The target is an RloB domain-containing protein.

Target sequence: MRCRCSGNTCKIKSIKTAQLIASNPSIELWFLLHYKNQTASISSQDCIRELSNRNRHSYQKGVIDKNLEIKLTENLTIACKRASHLILFNNPSSNMNVFINELDQAKRNKS

Starting binder sequence: DDDNFIIIVMFEQENNSILVQISKKNDTFIVYVFDKNGKIIHKFSSKDKKELISYILKIISQVLS

Predicted complex (target, then binder):
């Protein structure tokens, strides 16, 4: 994994911010943080199992069903708070809250 | 002014990664998603931050598995 902006982007004229965003064990940990304050180590498979149980529908990679989408919208603030207390690269962790904050700042900088 | 800010985010999981470039023109977010080889695999735009985040999360969950 690379922790800084790579030269793979060929159309960037100027960069205002560059971030490495990672979820450990996987992006499903970030989804799970919308449902609970996960602090104990957990596998990717267990994240998927817990998501399916709490969402009451089988979770499939690449699919964000309606119930999950609602959770991701309504609980975004608490998920960011939960993530902020975790240490990047530890299990569990996600720094998606950093990405969300960058988007929020970009949208409201002109208000 | 038109491209006042660009956000570059690398999403990484195991041995795979995607790079997401987000810029804003007027009120519209413009997104390019690149695979680890630098090939554009998705391009979309939206004025709605919620829609933008949902789209990116779908790509991450689909591609980074």
């Amino acid at each position: 994994m690379r922790c800084r902006c790579s030269g793979n982007t060929c159309k960037i004229k100027s960069i205002k911010t560059a971030q490495l965003i990672a979820s450990n064990p996987s992006i499903e940990l970030w989804f799970l943080l919308h449902y609970k304050n996960q602090t104990a180590s957990i596998s990717s498979q267990d994240c998927i199992r817990e998501l399916s149980n709490r969402n009451r529908h089988s979770y499939q990679k690449g699919v964000i069903d309606k119930n999950l989408e609602i959770k991701l919208t309504e609980n975004l603030t608490i998920a960011c708070k939960r993530a902020s207390h975790l240490i990047l690269f530890n299990n569990p962790s996600s720094n998606m809250n950093v990405f969300i904050n960058e988007l929020d700042q970009a949208k409201r900088n002109k208000s | 002014d038109d491209d006042n800010f660009i956000i570059i985010v690398m999403f990484e999981q195991e041995n795979n990664s995607i790079l997401v470039q987000i810029s804003k023109k007027n009120d519209t977010f413009i997104v390019y998603v690149f695979d680890k080889n630098g090939k554009i695999i998705h391009k979309f735009s939206s004025k709605d931050k919620k829609e933008l985040i949902s789209y990116i999360l779908k790509i991450i969950s689909q591609v980074l598995s």

All structures and outcomes here are computed, so statements about binding describe the predicted quality of an interface and rest on no experiment.

## Step 1: Positions 5, 22 and 52

The swaps p.Phe5Gln/p.Ile22Lys/p.Leu52Met cause a large predicted loss, and the starting sequence remains the working design. Originally, binder Phe5 lies against target Lys16 and Ala106, binder Ile22 against target Phe99 and Leu103, and binder Leu52 against that same leucine. The variant cannot be placed reliably on the target. A charge at position 22 plausibly suits this hydrophobic patch poorly, although no swap is tested alone.

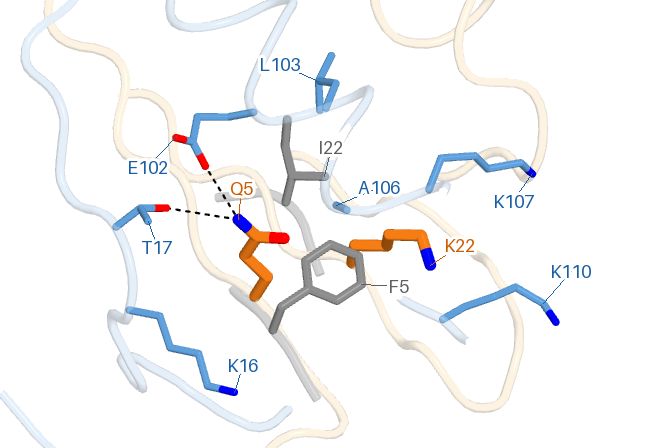
The swaps p.Phe5Gln/p.Ile22Lys near target Lys16, Leu103 and Ala106, with old side chains gray, new ones orange and target residues blue. Each close-up shows one of several predicted models, with close polar atoms joined by dashes; the text counts only contacts that most of the models share.

## Step 2: Positions 6, 7, 12 and 21

With p.Ile6Leu/p.Ile7Met/p.Glu12Asp/p.Gln21Met, predicted binding is much weaker, and the set is dropped. The backbone hydrogen bond of binder residue 6 moves from target Lys16 to Ser14, while binder residue 7 leaves target Thr17 for Phe99, Glu102 and Leu103. Contacts at the other two positions are unchanged, which suggests that the cost lies in the rearranged beginning of the binder's first strand.

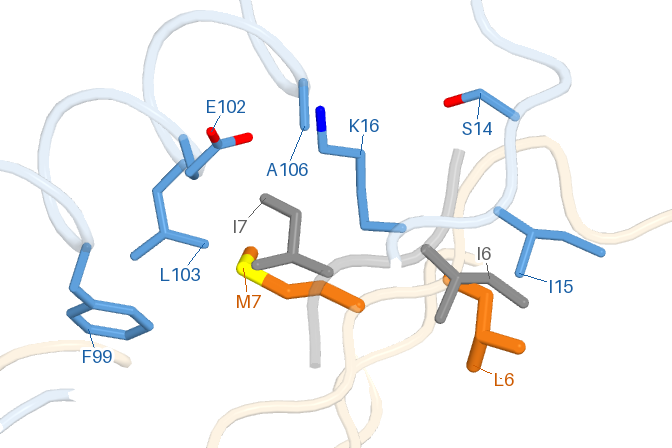
The swaps p.Ile6Leu/p.Ile7Met with target Ser14, Lys16, Phe99, Glu102 and Leu103.

## Step 3: Positions 5, 24 and 49

After p.Phe5Tyr/p.Lys24Gln/p.Lys49Arg, the modelled interaction is about the same, so the working design stands. Binder Tyr5 keeps the packing partners of phenylalanine, and binder Arg49 preserves the salt bridge to target Asp104, though not the contact with Leu103. Binder residue 24 trades a hydrogen bond to the backbone of target Lys107 for packing against Lys110. Conserving the ring and the charge at position 49 may explain the tolerance.

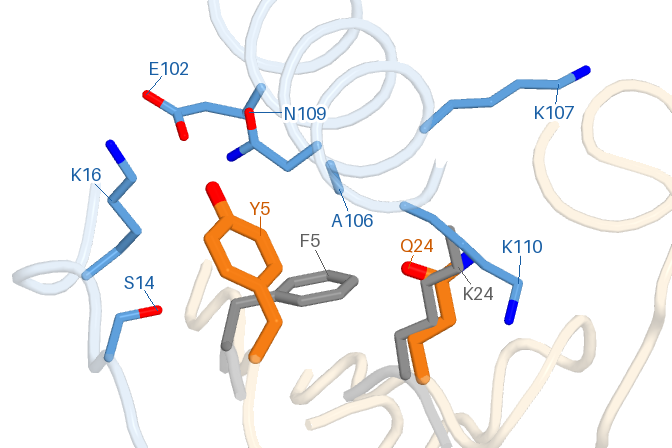
The swaps p.Phe5Tyr/p.Lys24Gln with target Lys16, Ala106, Lys107 and Lys110.

## Step 4: Positions 9, 49 and 58

The combination p.Val9Gly/p.Lys49Ile/p.Lys58Arg gives a predicted loss and is discarded. Binder Val9 rests on target Ile21 and Phe99, which glycine hardly reaches. Binder Ile49 meets target Leu103 and Lys107 but cannot form the salt bridge to Asp104, while binder residue 58 stays on target Ile64. Either the missing charge pair or a flexible glycine within a strand could be responsible.

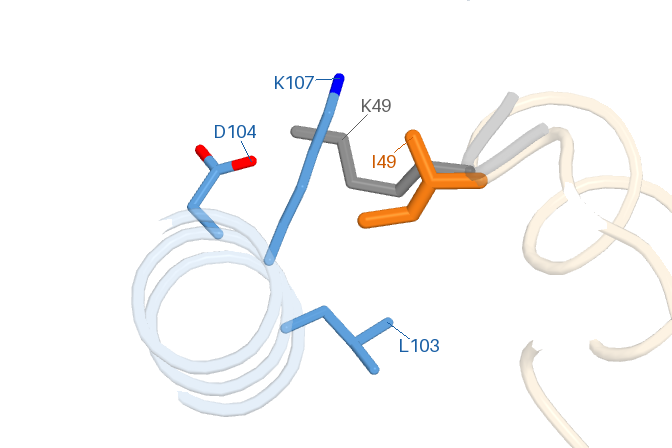
The swap p.Lys49Ile with target Leu103, Asp104 and Lys107.

## Step 5: Position 29

The single swap p.Phe29Trp yields a predicted gain and enters the working design. On the binder's third strand, Phe29 sits against target Leu103 and Lys107, whereas the larger tryptophan only grazes them. Binder Lys49 and Leu52 also lose their packing against target Leu103. The gain belongs to this swap, but the contacts do not explain it.

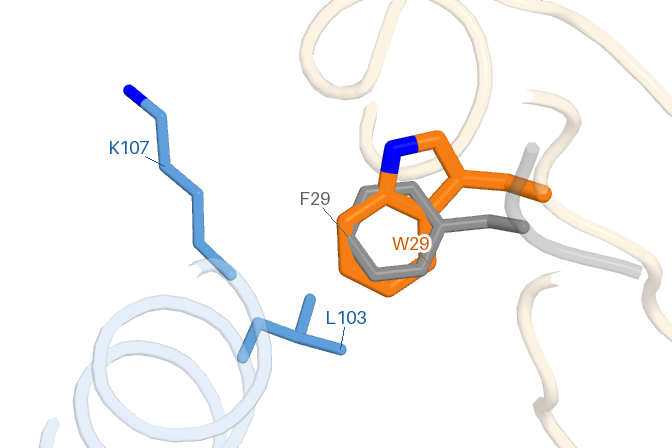
The swap p.Phe29Trp with target Leu103 and Lys107.

## Step 6: Position 56

The modelled interaction gets weaker with p.Ile56Met, so isoleucine stays. In the working design, Ile56 of the binder's helix only brushes target Phe99. Methionine makes fuller contact, and binder Ile6 and Ile7 pick up target Lys13 and Thr17, respectively. Added contact evidently does not suffice; perhaps the stiffer, branched isoleucine supports the helix's packing better.

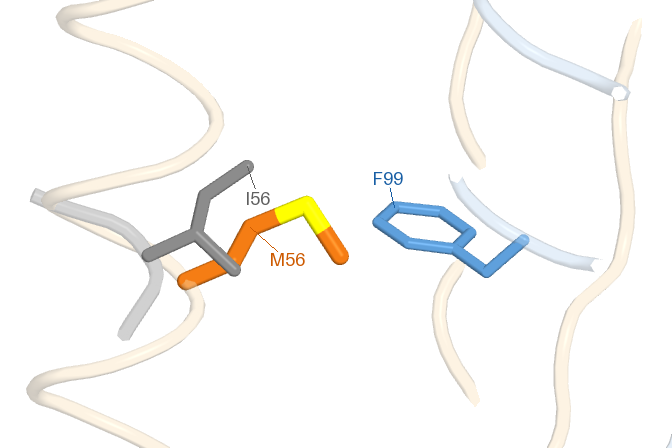
The swap p.Ile56Met with target Phe99.

## Step 7: Position 11

The swap p.Phe11Leu produces a large predicted loss and is not kept. Binder Phe11 projects from the first strand into a hydrophobic cluster of target Ile21, Met96 and Phe99. With leucine, no dependable bound arrangement emerges. Since leucine is also nonpolar, the site probably needs the size and flat face of the aromatic ring.

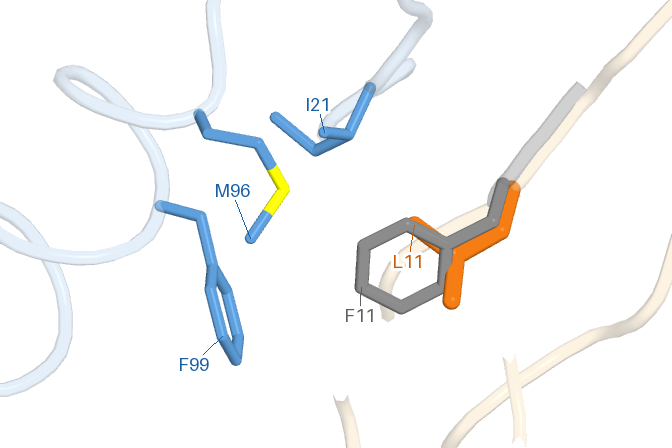
The swap p.Phe11Leu with target Ile21, Met96 and Phe99.

## Step 8: Positions 7, 8 and 62

With p.Ile7Ala/p.Ile8Lys/p.Gln62Glu, predicted binding is stronger, and all three swaps are carried forward. Binder Ala7 settles against target Glu102, which isoleucine only skims, and binder Ile6 replaces Phe5 on target Ala106. Binder Lys8 retains the contact with target Ala18 and the backbone pairing with Gln19, while binder Glu62 eases away from target Gly62. A smaller residue 7 may let the strand seat better, but its share cannot be separated.

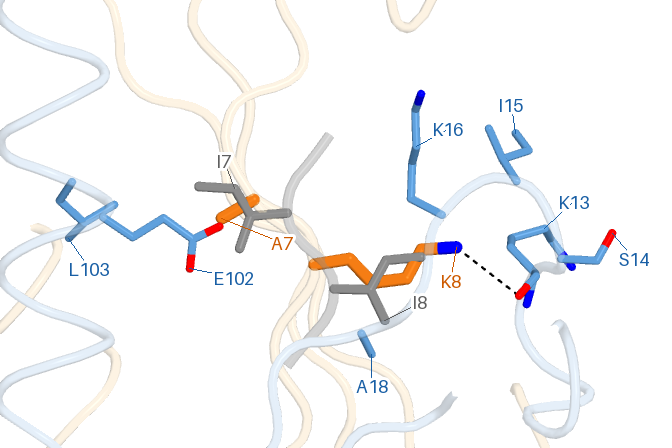
The swaps p.Ile7Ala/p.Ile8Lys with target Lys16, Ala18, Glu102 and Leu103.

## Step 9: Positions 9, 10, 12 and 58

The set p.Val9Ala/p.Met10Leu/p.Glu12Val/p.Lys58Glu brings a predicted gain and joins the working design. In the binder's strand, Ala9 keeps target Phe99 but loses Ile21. Binder Leu10 gives up target Leu20, which binder residue 12 still touches, and the backbone pairing with target Gln19 and Ile21 survives.

On the binder's helix, Glu58 adds target Val63 to the existing contacts with Gly62 and Ile64, and hydrogen-bonds to the backbone of that isoleucine. A carboxylate can accept a bond from a backbone amide as lysine cannot, making this a plausible, though unisolated, source of the gain.

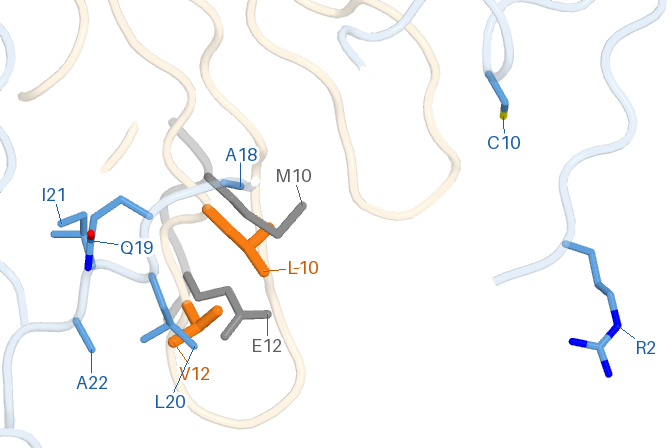
The swaps p.Met10Leu/p.Glu12Val with target Gln19, Leu20 and Ile21.

## Step 10: Positions 10, 12, 34 and 36

Under p.Leu10Phe/p.Val12Leu/p.Phe34Trp/p.Lys36Leu, the modelled interaction gets weaker, and the swaps are set aside. Binder residues 10 and 12 keep their backbone bonds, and the new phenylalanine also reaches target Ala18. Binder residues 34 and 36 have no lasting target contact before or after. Binder Ser65 loses its packing against target Lys61, but the contacts offer no clear cause.

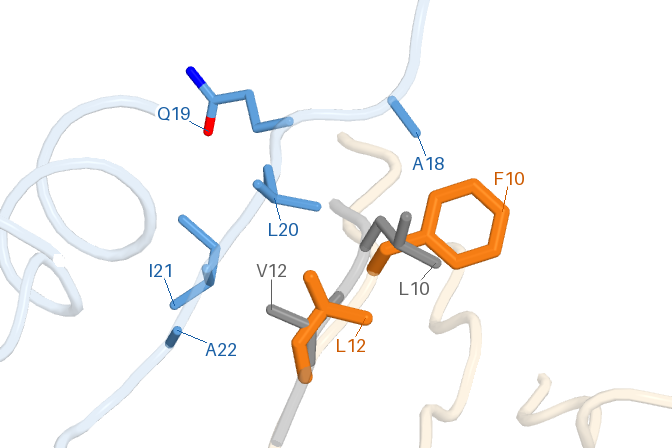
The swaps p.Leu10Phe/p.Val12Leu with target Ala18, Gln19, Leu20 and Ile21.

## Step 11: Positions 34, 54 and 61

Introducing p.Phe34Ala/p.Ser54Ala/p.Ser61Asp leads to a predicted loss, leaving the working design as it is. Binder Ser61 hydrogen-bonds to the backbone of target Gly62. Aspartate keeps that bond and adds others to target Tyr59 and Val63, but brings its negative charge close to target Glu28. Binder Leu57 also loses target Ile27 and Ile64. Repulsion and disturbed packing may outweigh the new bonds, although the two alanines could contribute.

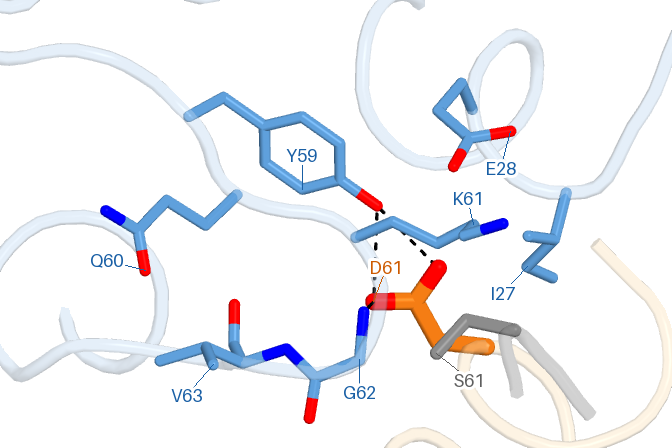
The swap p.Ser61Asp with target Glu28, Tyr59, Gly62 and Val63.

## Step 12: Positions 27, 49, 53 and 58

For p.Asp27Glu/p.Lys49Asn/p.Ile53Val/p.Glu58Ser, predicted binding is weaker, and nothing is retained. Three side chains on the binder's helix become shorter. Residue 49 loses its salt bridge to target Asp104, residue 53 loosens from target Ile100 and Leu103, and residue 58 loses its hydrogen bond to target Ile64. Binder residue 27 stays off the interface, so reduced reach along the helix is the likelier explanation.

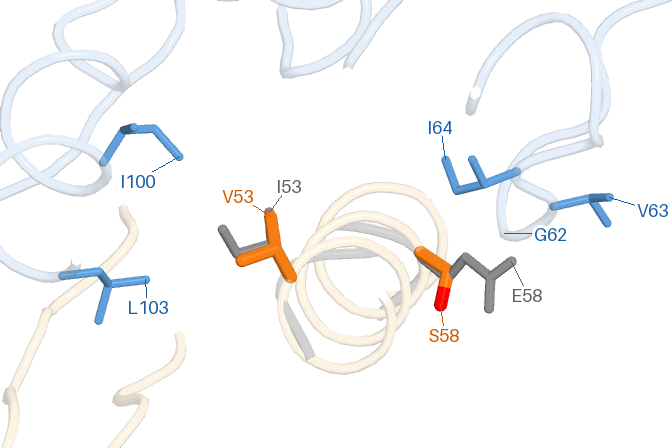
The swaps p.Ile53Val/p.Glu58Ser with target Gly62, Ile64, Ile100 and Leu103.

## Step 13: Position 54

The swap p.Ser54Leu leaves predicted binding essentially unchanged and is not adopted. Binder Ser54 scarcely meets target Ile64, whereas leucine lies against target Ile64, Glu69 and Leu72. However, binder Leu57 loses target Ile64, and binder Glu58 loses target Val63. The new packing seems to come at the expense of its neighbours.

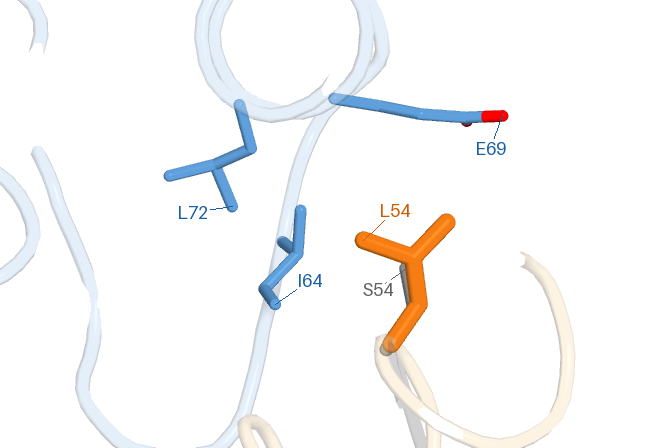
The swap p.Ser54Leu with target Ile64, Glu69 and Leu72.

## Step 14: Position 1

With p.Asp1Leu, the modelled interaction holds about level, and aspartate remains. The binder's first residue, previously without a stable partner, now leans on target Lys16. Chain ends are often mobile, which may be why this contact counts for little.

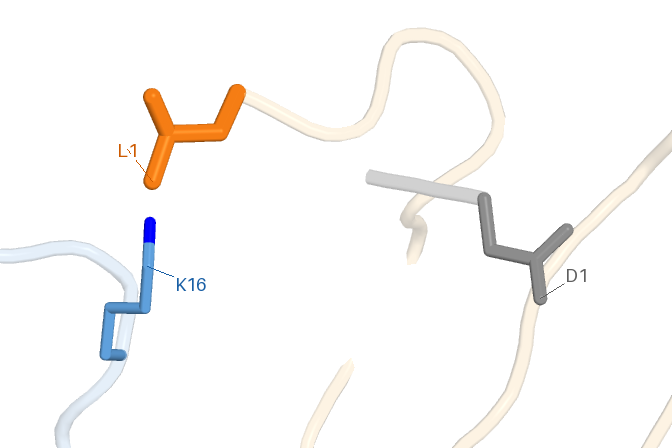
The swap p.Asp1Leu beside target Lys16, with the old binder superimposed on the new pose.

## Step 15: Positions 19, 34 and 54

The swaps p.Leu19Gln/p.Phe34Gln/p.Ser54Glu give neither a clear predicted gain nor a loss, and are not carried forward. Binder residue 19 remains at the fringe of target Ala18, and binder residue 34 stays clear of the interface. Binder Glu54 contacts target Ile64 and Glu69, where the proximity of two carboxylates may cancel any benefit from packing.

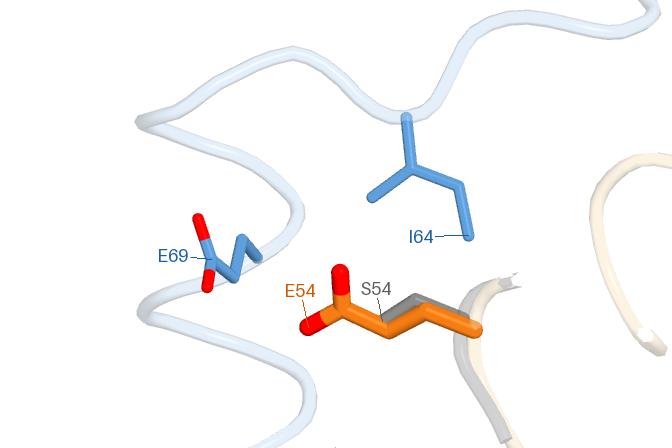
The swap p.Ser54Glu with target Ile64 and Glu69.

## Step 16: Positions 53, 56 and 58

After p.Ile53Ala/p.Ile56Val/p.Glu58Met, the modelled interaction gets much weaker, and the variant is dropped. Binder residue 53 no longer reaches target Ile100 and Leu103, and binder residue 56 leaves target Phe99. Binder Met58 still covers the target loop from Gly62 to Ile64 but lacks the hydrogen bond. With binder Leu57 also losing target Ile27 and Met96, the result probably reflects erosion of the helix's whole hydrophobic face.

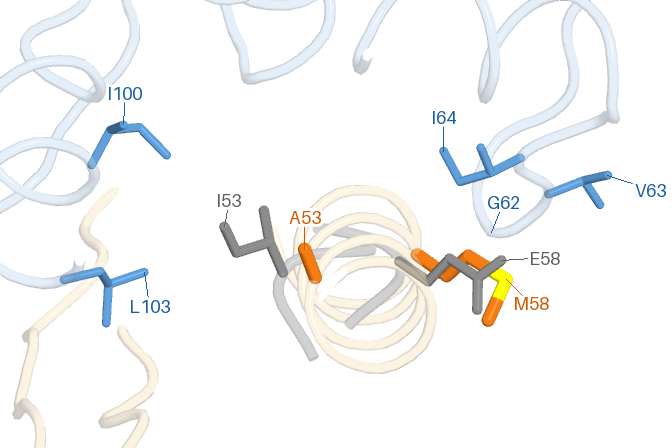
The swaps p.Ile53Ala/p.Glu58Met with target Val63, Ile64, Ile100 and Leu103.

## Step 17: Position 25

The swap p.Lys25Arg makes no appreciable difference to predicted binding, so lysine is kept. Neither side chain at this position on the binder's second strand engages the target consistently, and both carry the same charge, which fits the neutral result.

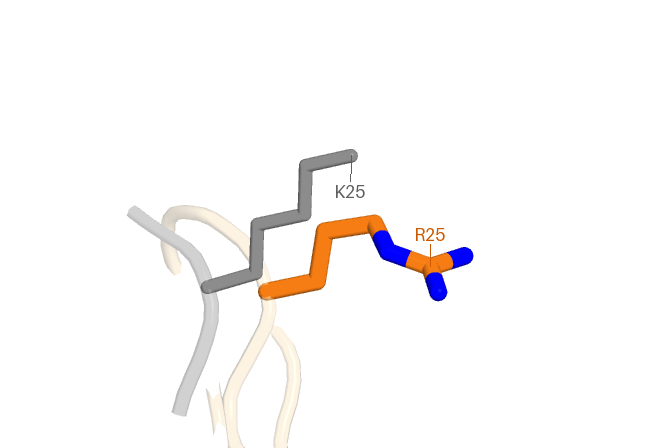
The swap p.Lys25Arg, with no target residue near enough to be drawn.

## Step 18: Positions 34, 49 and 58

The combination p.Phe34Val/p.Lys49Met/p.Glu58Tyr results in a predicted loss and is discarded. Binder Met49 rests against target Leu103 and Lys107 but forfeits the salt bridge to Asp104. Binder Tyr58 touches target Gly62 and Ile64 without glutamate's hydrogen bond, and binder residue 34 still has no partner. Packing appears to be a poor substitute for these polar links, although their individual importance is unresolved.

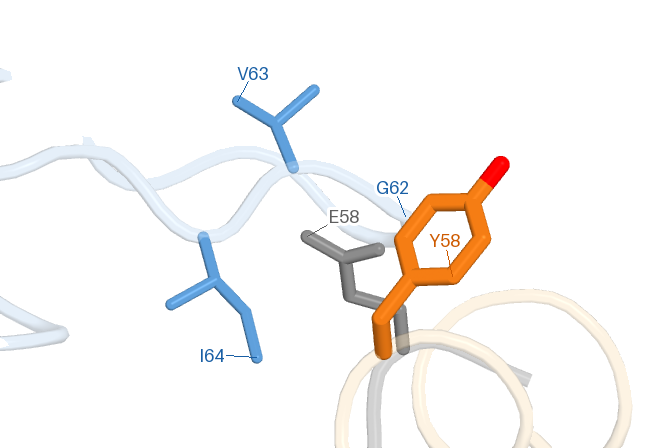
The swap p.Glu58Tyr with target Gly62, Val63 and Ile64.

## Step 19: Positions 5, 13, 36 and 61

With p.Phe5Trp/p.Gln13Ser/p.Lys36Trp/p.Ser61Tyr, predicted binding is far weaker, and the working design stands. Binder residues 5 and 13 lose target Lys16 and Ser26, respectively, while binder Trp36 just grazes target Met1. Binder Tyr61 exchanges serine's hydrogen bond to target Gly62 for packing against Phe31 and Ile64. The binder shifts, and its helix loses contacts with target Ile27, Thr73 and Ile100. The bulky tyrosine may force this movement, but the other swaps cannot be excluded.

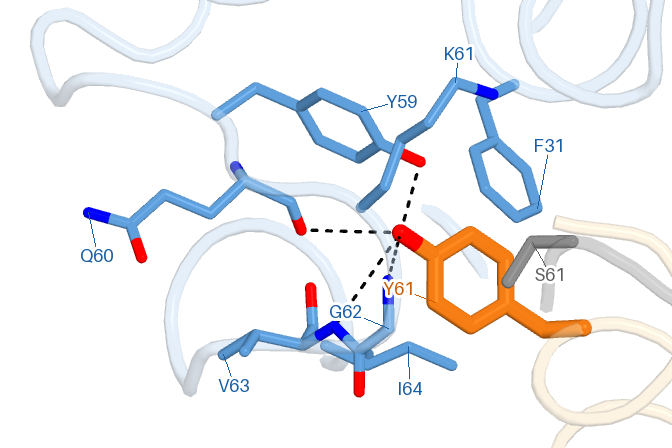
The swap p.Ser61Tyr with target Phe31, Tyr59, Gly62 and Ile64.

## What the predictions favor

The best design overall is the one formed in step 9. It carries p.Ile7Ala/p.Ile8Lys/p.Val9Ala/p.Met10Leu/p.Glu12Val/p.Phe29Trp/p.Lys58Glu/p.Gln62Glu, its interface is modelled with confidence, and its predicted binding is far stronger than that of the starting binder.

Final binder sequence: DDDNFIAKALFVQENNSILVQISKKNDTWIVYVFDKNGKIIHKFSSKDKKELISYILEIISEVLS

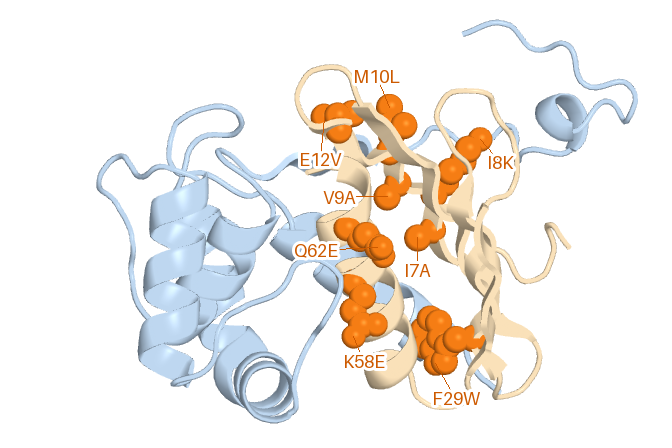
The whole final complex, with the target pale blue, the binder pale orange and side chains that differ from the start as orange spheres.

The predictions favor a binder whose first strand pairs, through the backbone of residues 8, 10 and 12, with target Gln19 and Ile21. Binder Phe11 is the clearest side-chain requirement, setting an aromatic ring among target Ile21, Met96 and Phe99. Alanine is accommodated at binder positions 7 and 9, and tryptophan is preferred to phenylalanine at position 29 for reasons the contacts do not reveal.

Hydrophobic binder residues Ile22, Ile53 and Ile56 cover the target helix bearing Phe99, Ile100 and Leu103, and binder Leu57 and Ile60 extend this surface to target Ile27. Around it, the combined swaps point to three polar features of the binder: a positive residue 49 for target Asp104, Glu58 for the backbone of target Ile64, and a small, neutral Ser61 for the backbone of target Gly62.

The predictions argue against leucine at binder position 11 and methionine at 56. Less directly, they disfavor a charge at 22, glycine at 9, shortened side chains at 53 and 56, and an acidic or bulky residue at 61. Extra contacts at positions 1 and 54 bring no expected benefit, so the modelled preference is for a paired strand and an intact hydrophobic face, bordered by a few well-placed polar links.